Researcher: This site asks a binder to cover exposed hydrocarbon while also satisfying the charged side chains and bare loop backbone around it. The target is a fungal protein annotated as containing a type I restriction enzyme R protein N-terminal domain.

Its sequence is: MELTEAQTRKIVRTINIAANASWEGDVSGLAFALLRYTGLDIDNGYLITSENRFKEESRKKGDILVEILISRQKVLIIECKYDTSHPTRDKQQLKGYMQEGFPNGILMYPRKSTFYSLNLEQDDAEVLEGNTYNNVTDYEEIMNGMFNMRVRELEEGN

The starting minibinder, 92 residues long, is: GRRPGRRLRKIARQPVQNAMDRADELERGDLSEKDFRLAQRNFVQRAARSRRYANAVINQIRDALRYGRLTPMQRQALQNFLAALIAEVASQ

Here is the predicted structure of the unmutated complex.
């Protein structure tokens, strides 16, 4: 995929804001920018929503859900975290969300993002851990991975 | 075929419910016939990428057709989904 020079400057600045995040919103800001520039957005037939049904005591504000607009089939869940001190808990929480039927998941920290996939070839629908990327140095790999989550069957000229 | 596990069965219910919901939207006029056909194609194509998952979805469609309280439009949508998904799996 190809970005304009202006888009590249904007995504690089957003990456640096998230890398130096002062709160979880700086990380989710990166997630939204990545969704926009990889085409996982309304213009390409994707519905982006936030989800906080995961118990009020959890107070989740970083969950970003992506669905195909027309069918409402799940595509991706991104869990954004400022606090990096509970990686096992965060991983298990994302796996639980994905087992509601999200084929793709990303656990996004200020400086690192890990991709996950739902293995529907197995009866227990195991969530597999994929690559971990450095958000600053590997943002193009992150964007290519997200671009590849797009469903080519959509009408909007894919 | 082998029965899918509890987790896979739960996930497989979602496209069935989504297909019924799209049928309701079509009936109300909230979804065009063109978009309805695109959604149905999407359900089939996404389910068919995994043989295990496709079989789980087939079983859930059959359960809904047999035991569900379906409107005529929901029933037609699920019958079409079932036929198309079976055909797609057989072509693999």
């Amino acid at each position: 995929m190809e970005l304009t020079e202006a888009q590249t400057r904007k995504i690089v600045r957003t990456i640096n804001i998230a890398a130096n995040a002062s709160w979880e919103g700086d990380v989710s800001g990166l997630a939204f920018a990545l969704l926009r520039y990889t085409g996982l957005d309304i213009d390409n037939g994707y519905l982006i929503t936030s989800e906080n049904r995961f118990k009020e005591e959890s107070r989740k504000k970083g969950d970003i859900l992506v669905e195909i607009l027309i069918s409402r089939q799940k595509v991706l869940i991104i869990e954004c975290k400022y606090d990096t001190s509970h990686p096992t808990r965060d991983k298990q929480q994302l796996k639980g969300y994905m087992q509601e039927g999200f084929p793709n998941g990303i656990l996004m920290y200020p400086r690192k993002s890990t991709f996950y996939s739902l293995n529907l070839e197995q009866d227990d629908a195991e969530v597999l851990e994929g690559n971990t990327y450095n958000n600053v140095t590997d943002y193009e790999e992150i964007m290519n991975g997200m671009f590849n989550m797009r469903v080519r069957e959509l009408e909007e000229g894919n | 075929g082998r029965r899918p596990g509890r987790r896979l069965r739960k996930i497989a219910r979602q496209p069935v419910q989504n297909a019924m919901d799209r049928a309701d939207e079509l009936e109300r006029g909230d979804l065009s016939e063109k978009d309805f056909r695109l959604a149905q194609r999407n359900f089939v194509q996404r389910a068919a990428r995994s043989r295990r998952y496709a079989n789980a979805v087939i079983n859930q469609i059959r359960d809904a057709l047999r035991y569900g309280r379906l409107t005529p439009m929901q029933r037609q949508a699920l019958q079409n989904f079932l036929a198309a998904l079976i055909a797609e799996v057989a072509s693999q």

Modeller: Every structure and change in binding here is a computed prediction, unconfirmed by measurement. The binder's first helix lies along target Q99, L118 and L120, while its second meets the target loop from I70 to K74. Each round edits the incumbent, the best binder so far.

Researcher: Binder R2 sits in the opening loop, with no steady target contact. Does R2→K improve recognition?

Modeller: No, predicted recognition is about the same, so the incumbent stays. Lysine keeps the positive charge and likewise finds no partner.

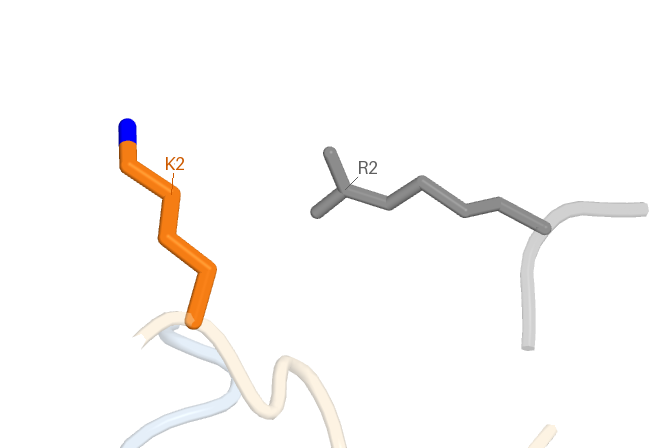
R2→K, with the old binder overlaid on the new pose and no target residue near enough to draw; close-ups show old side chains in gray, new ones in orange and target residues in blue. Here and below, any dashes link polar atoms that lie close in one sampled model; only those that persist from model to model count as bonds in the text.

Researcher: In the first helix, L8 rests against target L120 and D123, and N18 grazes target S71, R72 and Q73. Is binding better after L8→N + N18→F, or not?

Modeller: Not. It's predicted to be far worse, and the pair is dropped. The variant has no reliable placement on the target. A polar asparagine may cover target L120 poorly, but the two edits can't be separated.

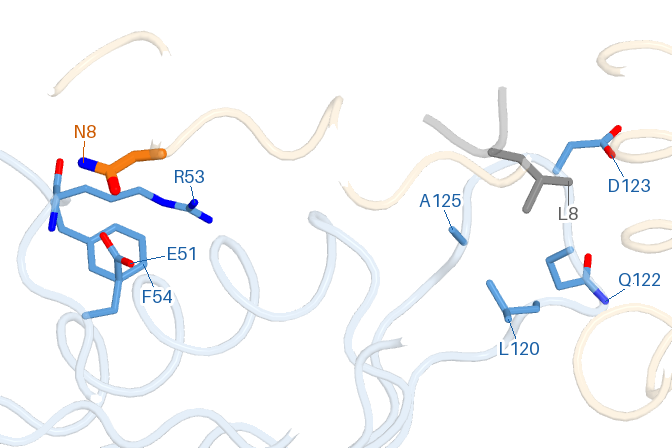
L8→N, overlaid on the incumbent's pose, with target residues including L120, Q122 and D123.

Researcher: A39, in the second helix, nestles against target I70 and S71. True or false: the A39→M variant binds less tightly than the incumbent.

Modeller: True, much less tightly in the prediction, so alanine stays. Methionine touches only target S71. Binder N18 gains a hydrogen bond to that serine's backbone, but binder R22 loses its own, along with its packing on target S71 and R72. The longer side chain probably disturbs how the loop seats.

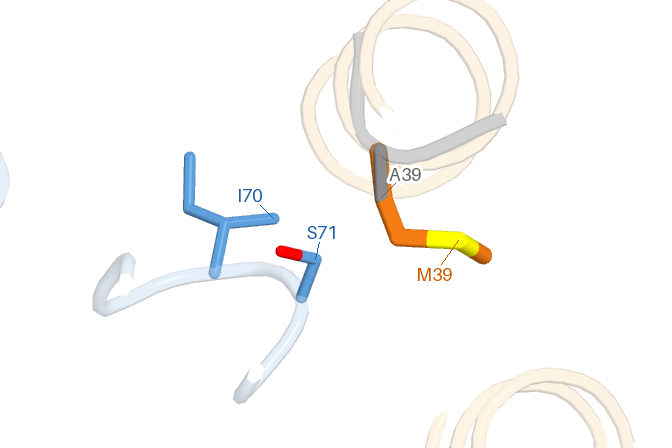
A39→M beside target I70 and S71.

Researcher: Q14, in the first helix, hydrogen-bonds to target K74 and the E100 backbone. N18 skims the target's S71 loop. S50, following the second helix, rests on target L120 and hydrogen-bonds to its backbone and to E121. Is the binder improved by Q14→V + N18→F + S50→R?

Modeller: It appears not; predicted binding falls sharply, and none is kept. V14 hardly reaches target E100, F18 lies against target R72 and Q73, and R50 against target L120 and E121. The pose shifts, and binder N42 and R46 also lose hydrogen bonds. Trading polar anchors for packing may be the cost, though no single edit can be blamed.

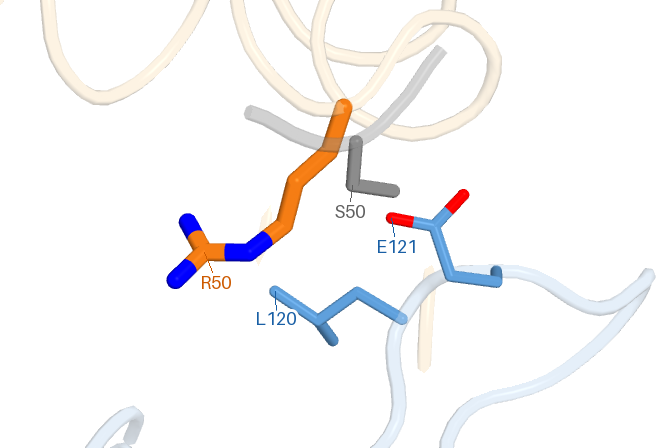
S50→R beside target L120 and E121.

Researcher: Q45, in the second helix, leans on target E153. Is Q45→E harmful or helpful?

Modeller: Neither, apparently: computed binding is about level, and glutamine stays. The glutamate still packs there, despite bringing like charges together. Perhaps surrounding water softens the repulsion.

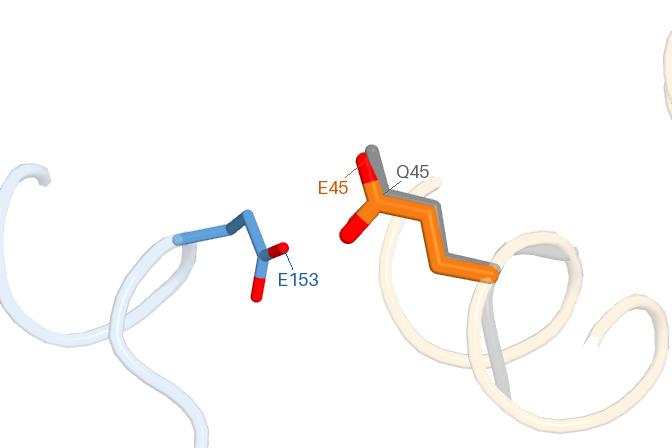
Q45→E beside target E153.

Researcher: L8 contacts target L120 and D123, and Y53, in the third helix, also lies on L120. Could L8→I + Y53→D boost binding?

Modeller: No, it likely reduces binding greatly, and both are discarded. No dependable pose emerges. Isoleucine changes the branching and aspartate replaces a ring with a charge, so either could spoil the cover over target L120.

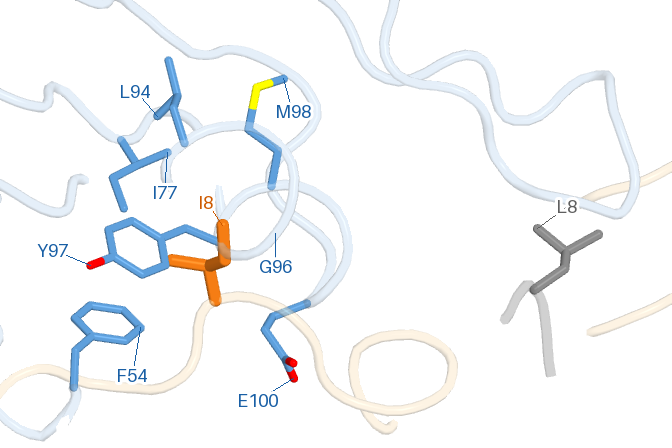
L8→I, overlaid on the incumbent's pose, with target residues including Y97, M98 and E100.

Researcher: R6, at the start of the first helix, has no lasting target contact, and N18 only brushes target S71, R72 and Q73. Does R6→P + N18→F improve recognition?

Modeller: Yes, predicted recognition improves, and this becomes the incumbent. F18 packs against target R72 and Q73, while P6 just grazes target D124. That aspartate gains a salt bridge with binder R7 and backbone hydrogen bonds from binder R7 and L8, though L8 leaves target D123. Proline may organize the helix's first turn, whose free amides suit an aspartate, but the credit is shared. F18 was also in two losing variants, which suggests their other edits did the damage.

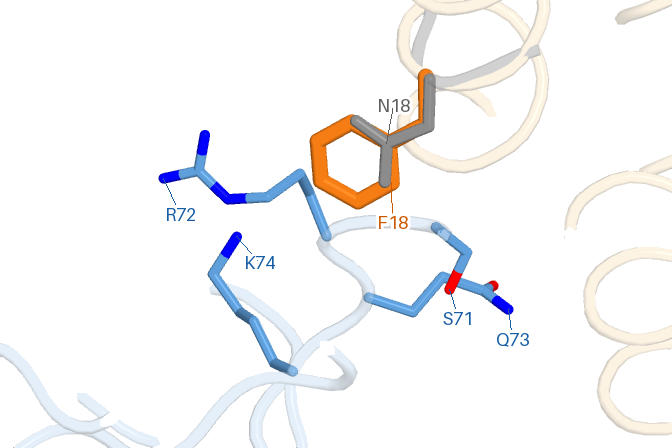
N18→F beside target S71, R72, Q73 and K74.

Researcher: Now F18 lies on target R72 and Q73, and Y53 on target L120. Is binding better after F18→N + Y53→F, or not?

Modeller: Not. It's modelled as worse, so the incumbent stands. F53 still covers target L120, but N18 makes only glancing contact with the loop. The new bonds to target D124 also go, even with P6 present, although binder R7 picks up one to its backbone. Losing the ring at 18 is a plausible cause, but it isn't isolated.

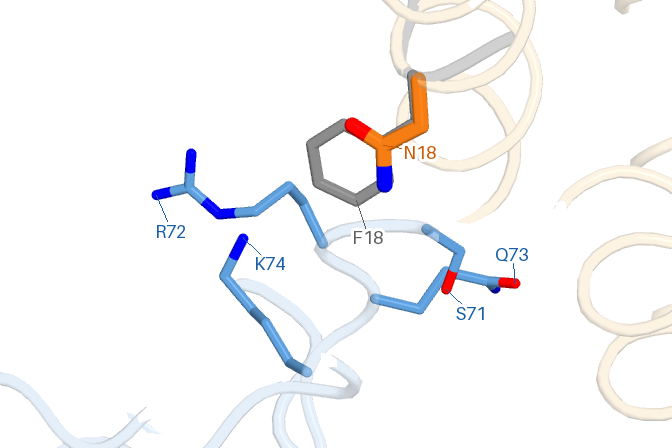
F18→N beside target S71, R72, Q73 and K74.

Researcher: Q14 hydrogen-bonds to the target's E100 backbone. N42, in the second helix, touches target I68 and S71 and hydrogen-bonds to S71 and Q73. Y53 covers target L120. True or false: Q14→E + N42→L + Y53→F binds less tightly than the incumbent.

Modeller: False; it's predicted to bind more tightly, and all three carry forward. E14 forms a salt bridge with target K74. L42 packs on target E153 and makes a backbone hydrogen bond to target Q73, while F53 stays on target L120. Charge pairing and extra hydrocarbon could both contribute, in unknown proportions.

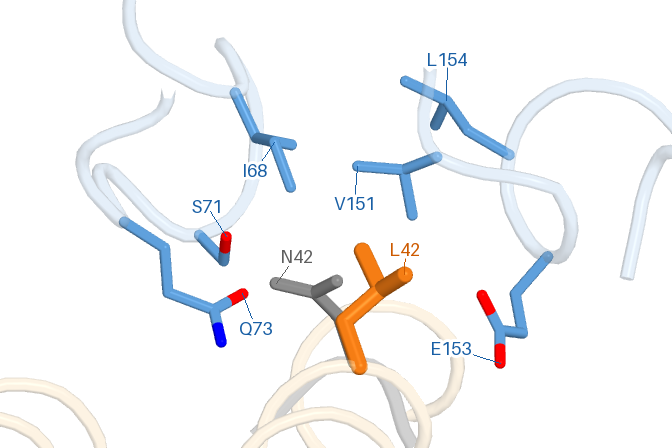
N42→L with target residues including I68, S71, Q73 and E153.

Researcher: F43, in the second helix, sits against target S71 and Q73, and F53 against target L120. Is the binder improved by F43→M + F53→T?

Modeller: It appears not; computed binding worsens, and both rings stay. M43 keeps only target Q73, T53 scarcely reaches target L120, and binder L8 loses its packing on target L120 and D124. The broad aromatic faces probably fill space that these replacements leave open.

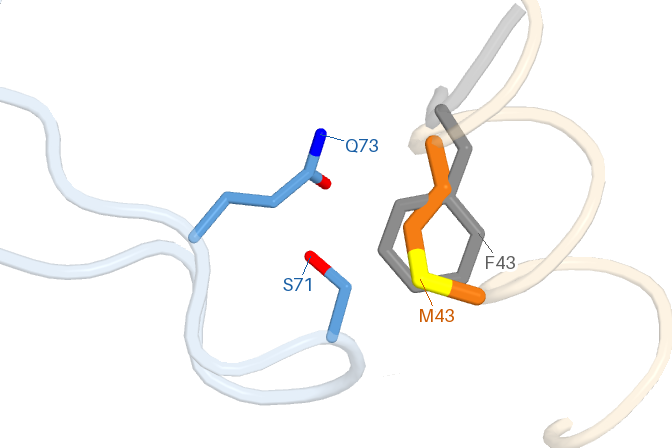
F43→M beside target S71 and Q73.

Researcher: R46, in the second helix, runs along target Q73 and hydrogen-bonds to the K74 backbone. Is R46→W harmful or helpful?

Modeller: Harmful, going by the prediction, so arginine remains. Tryptophan makes only faint contact with target Q73 and G101. It seems to give up a hydrogen bond without packing well enough to compensate.

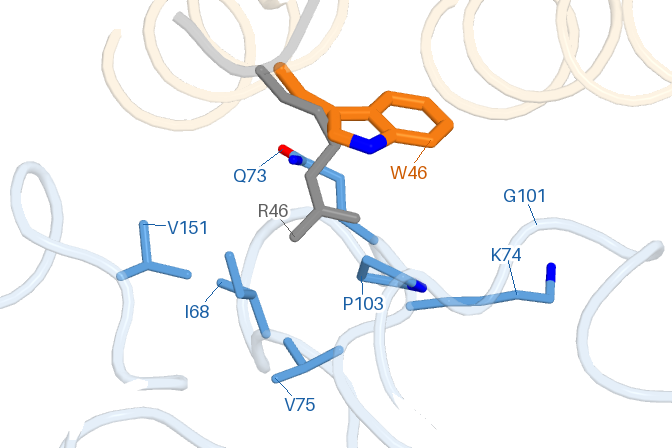
R46→W with target residues including Q73, K74 and G101.

Researcher: G5, just before the first helix, shares a backbone-to-backbone hydrogen bond with target D123. Could G5→R strengthen binding?

Modeller: No, it likely weakens binding severely, and glycine stays. The variant can't be placed with confidence. This close approach may need glycine's small size or its unusual backbone freedom.

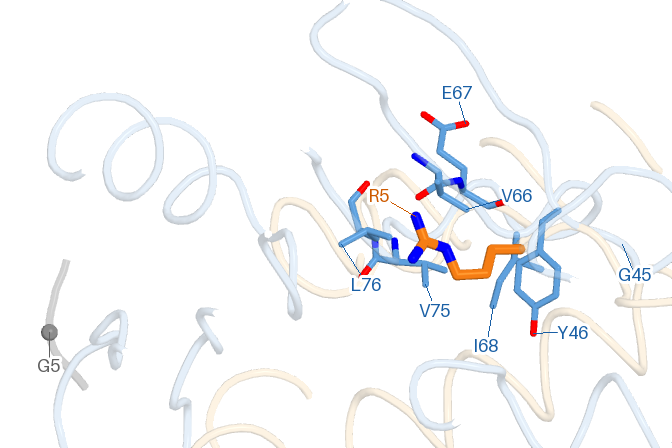
G5→R, overlaid on the incumbent's pose, with target residues including V66, E67 and I68.

Researcher: Back to R46, with its contacts to target Q73 and the K74 backbone. Does R46→Y improve recognition?

Modeller: No; predicted recognition is essentially unaffected, and the incumbent holds. Tyrosine hydrogen-bonds to the backbone of target G101 instead. Set beside tryptophan, this suggests a ring is acceptable here if it still reaches the target's backbone with a hydrogen bond.

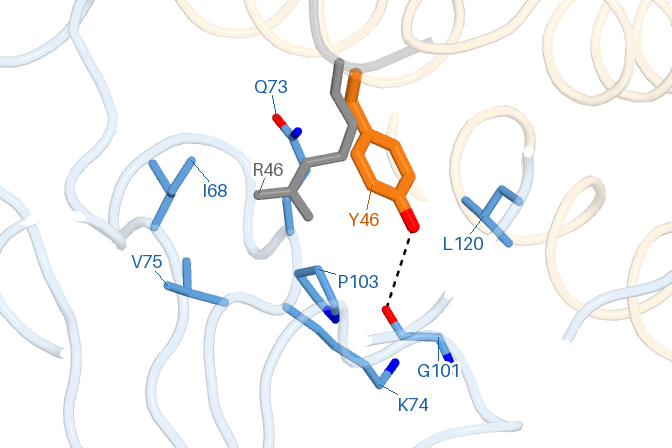
R46→Y with target residues including Q73, K74 and G101.

Researcher: N80, in the fourth helix, has no regular contact with the target. Is binding better after N80→E, or not?

Modeller: Better, yes, as modelled, and the edit joins the incumbent. E80 has no steady partner on the target either. Elsewhere, binder R41 gains a salt bridge with target E153, while binder Q45 stops packing on it. The contacts don't explain how this distant edit helps.

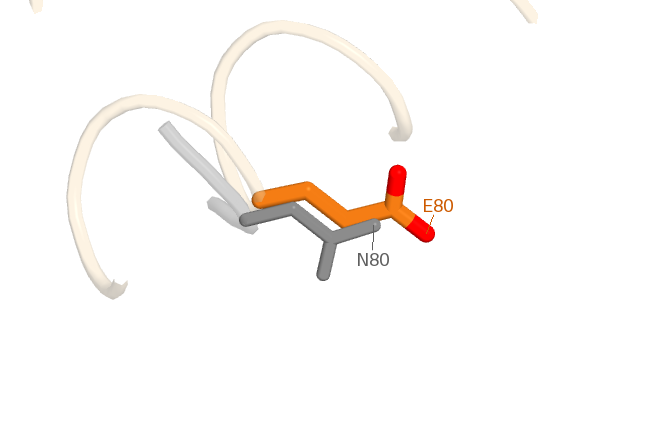
N80→E, with no target residue near enough to draw.

Researcher: E14 pairs with target K74, A39 touches target S71, and S50 bonds to the target's L120 backbone and rests on E121. True or false: E14→R + A39→F + S50→G binds less tightly than the incumbent.

Modeller: True, far less tightly by prediction, so the set is rejected. No convincing pose remains. Arginine would face a positive lysine, phenylalanine could crowd the loop, and glycine removes a hydroxyl. Any of these might be responsible.

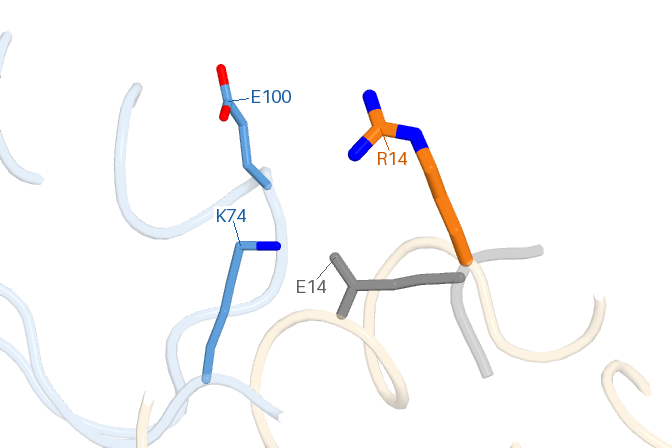
E14→R, overlaid on the incumbent's pose, with target K74 and E100.

Researcher: E14 has its salt bridge to target K74, L38 in the second helix touches target I70 and E153, and F53 covers target L120. Is the binder improved by E14→D + L38→E + F53→Y?

Modeller: It appears not; predicted binding is much worse, and none carries forward. The pose is too uncertain to read. Aspartate shortens the reach to the lysine, and glutamate at 38 would set a charge beside an isoleucine and another acid. Tyrosine at 53 served in earlier incumbents, so it seems the least likely cause.

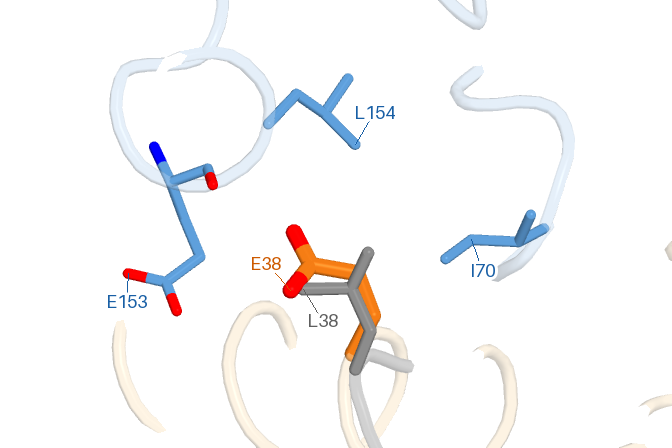
L38→E, overlaid on the incumbent's pose, with target I70, E153 and L154.

Researcher: A39 sits against target S71. Is A39→L harmful or helpful?

Modeller: Very harmful, according to the prediction, so alanine stays. Leucine touches both target I70 and S71, but binder R22 loses its bond to the S71 backbone, as it did with methionine. Binder F18 also comes off target R72, and binder I11 off target Q99. Added bulk seems to cost more in neighboring contacts than it gains.

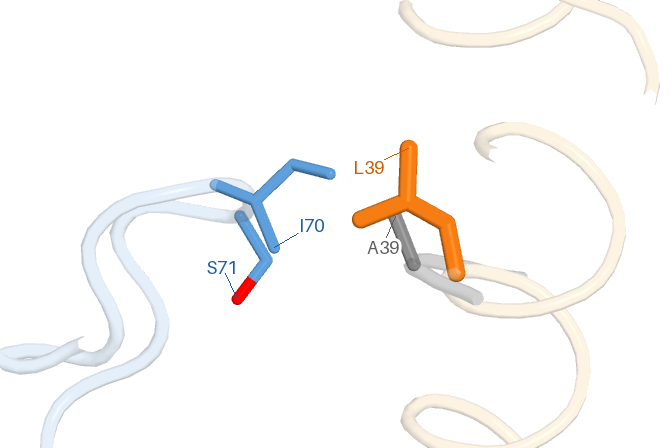
A39→L beside target I70 and S71.

Researcher: Which design comes out best overall?

Modeller: The one carrying R6→P + Q14→E + N18→F + N42→L + Y53→F + N80→E. It is predicted to bind far better than the start, with a confidently modelled interface.

Its sequence is: GRRPGPRLRKIAREPVQFAMDRADELERGDLSEKDFRLAQRLFVQRAARSRRFANAVINQIRDALRYGRLTPMQRQALQEFLAALIAEVASQ

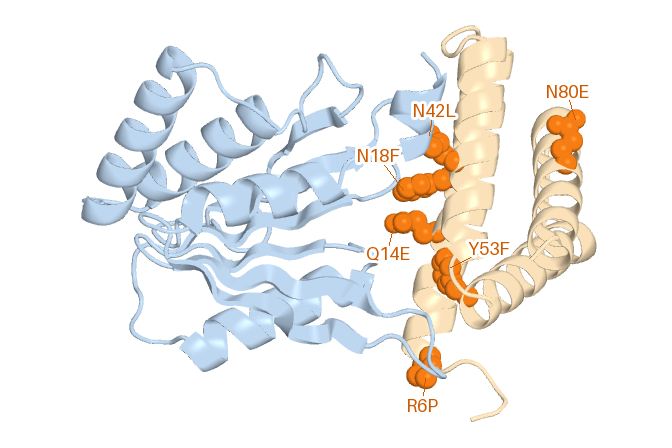
The final complex, with the target in pale blue, the binder in pale orange and side chains that differ from the start as orange spheres.

Researcher: So what does this target want from a binder?

Modeller: The predictions favor nonpolar cover, with binder L8, I11 and F53 over the target's L118 and L120 patch, and binder L38 and L42 against target I70. They favor aromatic rings at binder 18 and 43 along the target's S71 to Q73 stretch, and complementary charges: binder E14 with target K74, R7 with D124, and R41 with E153. Binder G5, R22, R46 and S50 hydrogen-bond to the target's backbone, and tyrosine can stand in at 46. Proline at 6 and glutamate at 80 belong to the favored design, though their roles are uncertain.

The clearest things to avoid, each supported by single edits, are bulk at binder 39, arginine at 5 and tryptophan at 46. The predictions also lean against polar replacements at 8 and 38, small polar ones at 53, and losing the glutamate at 14, though that evidence comes only from combined edits.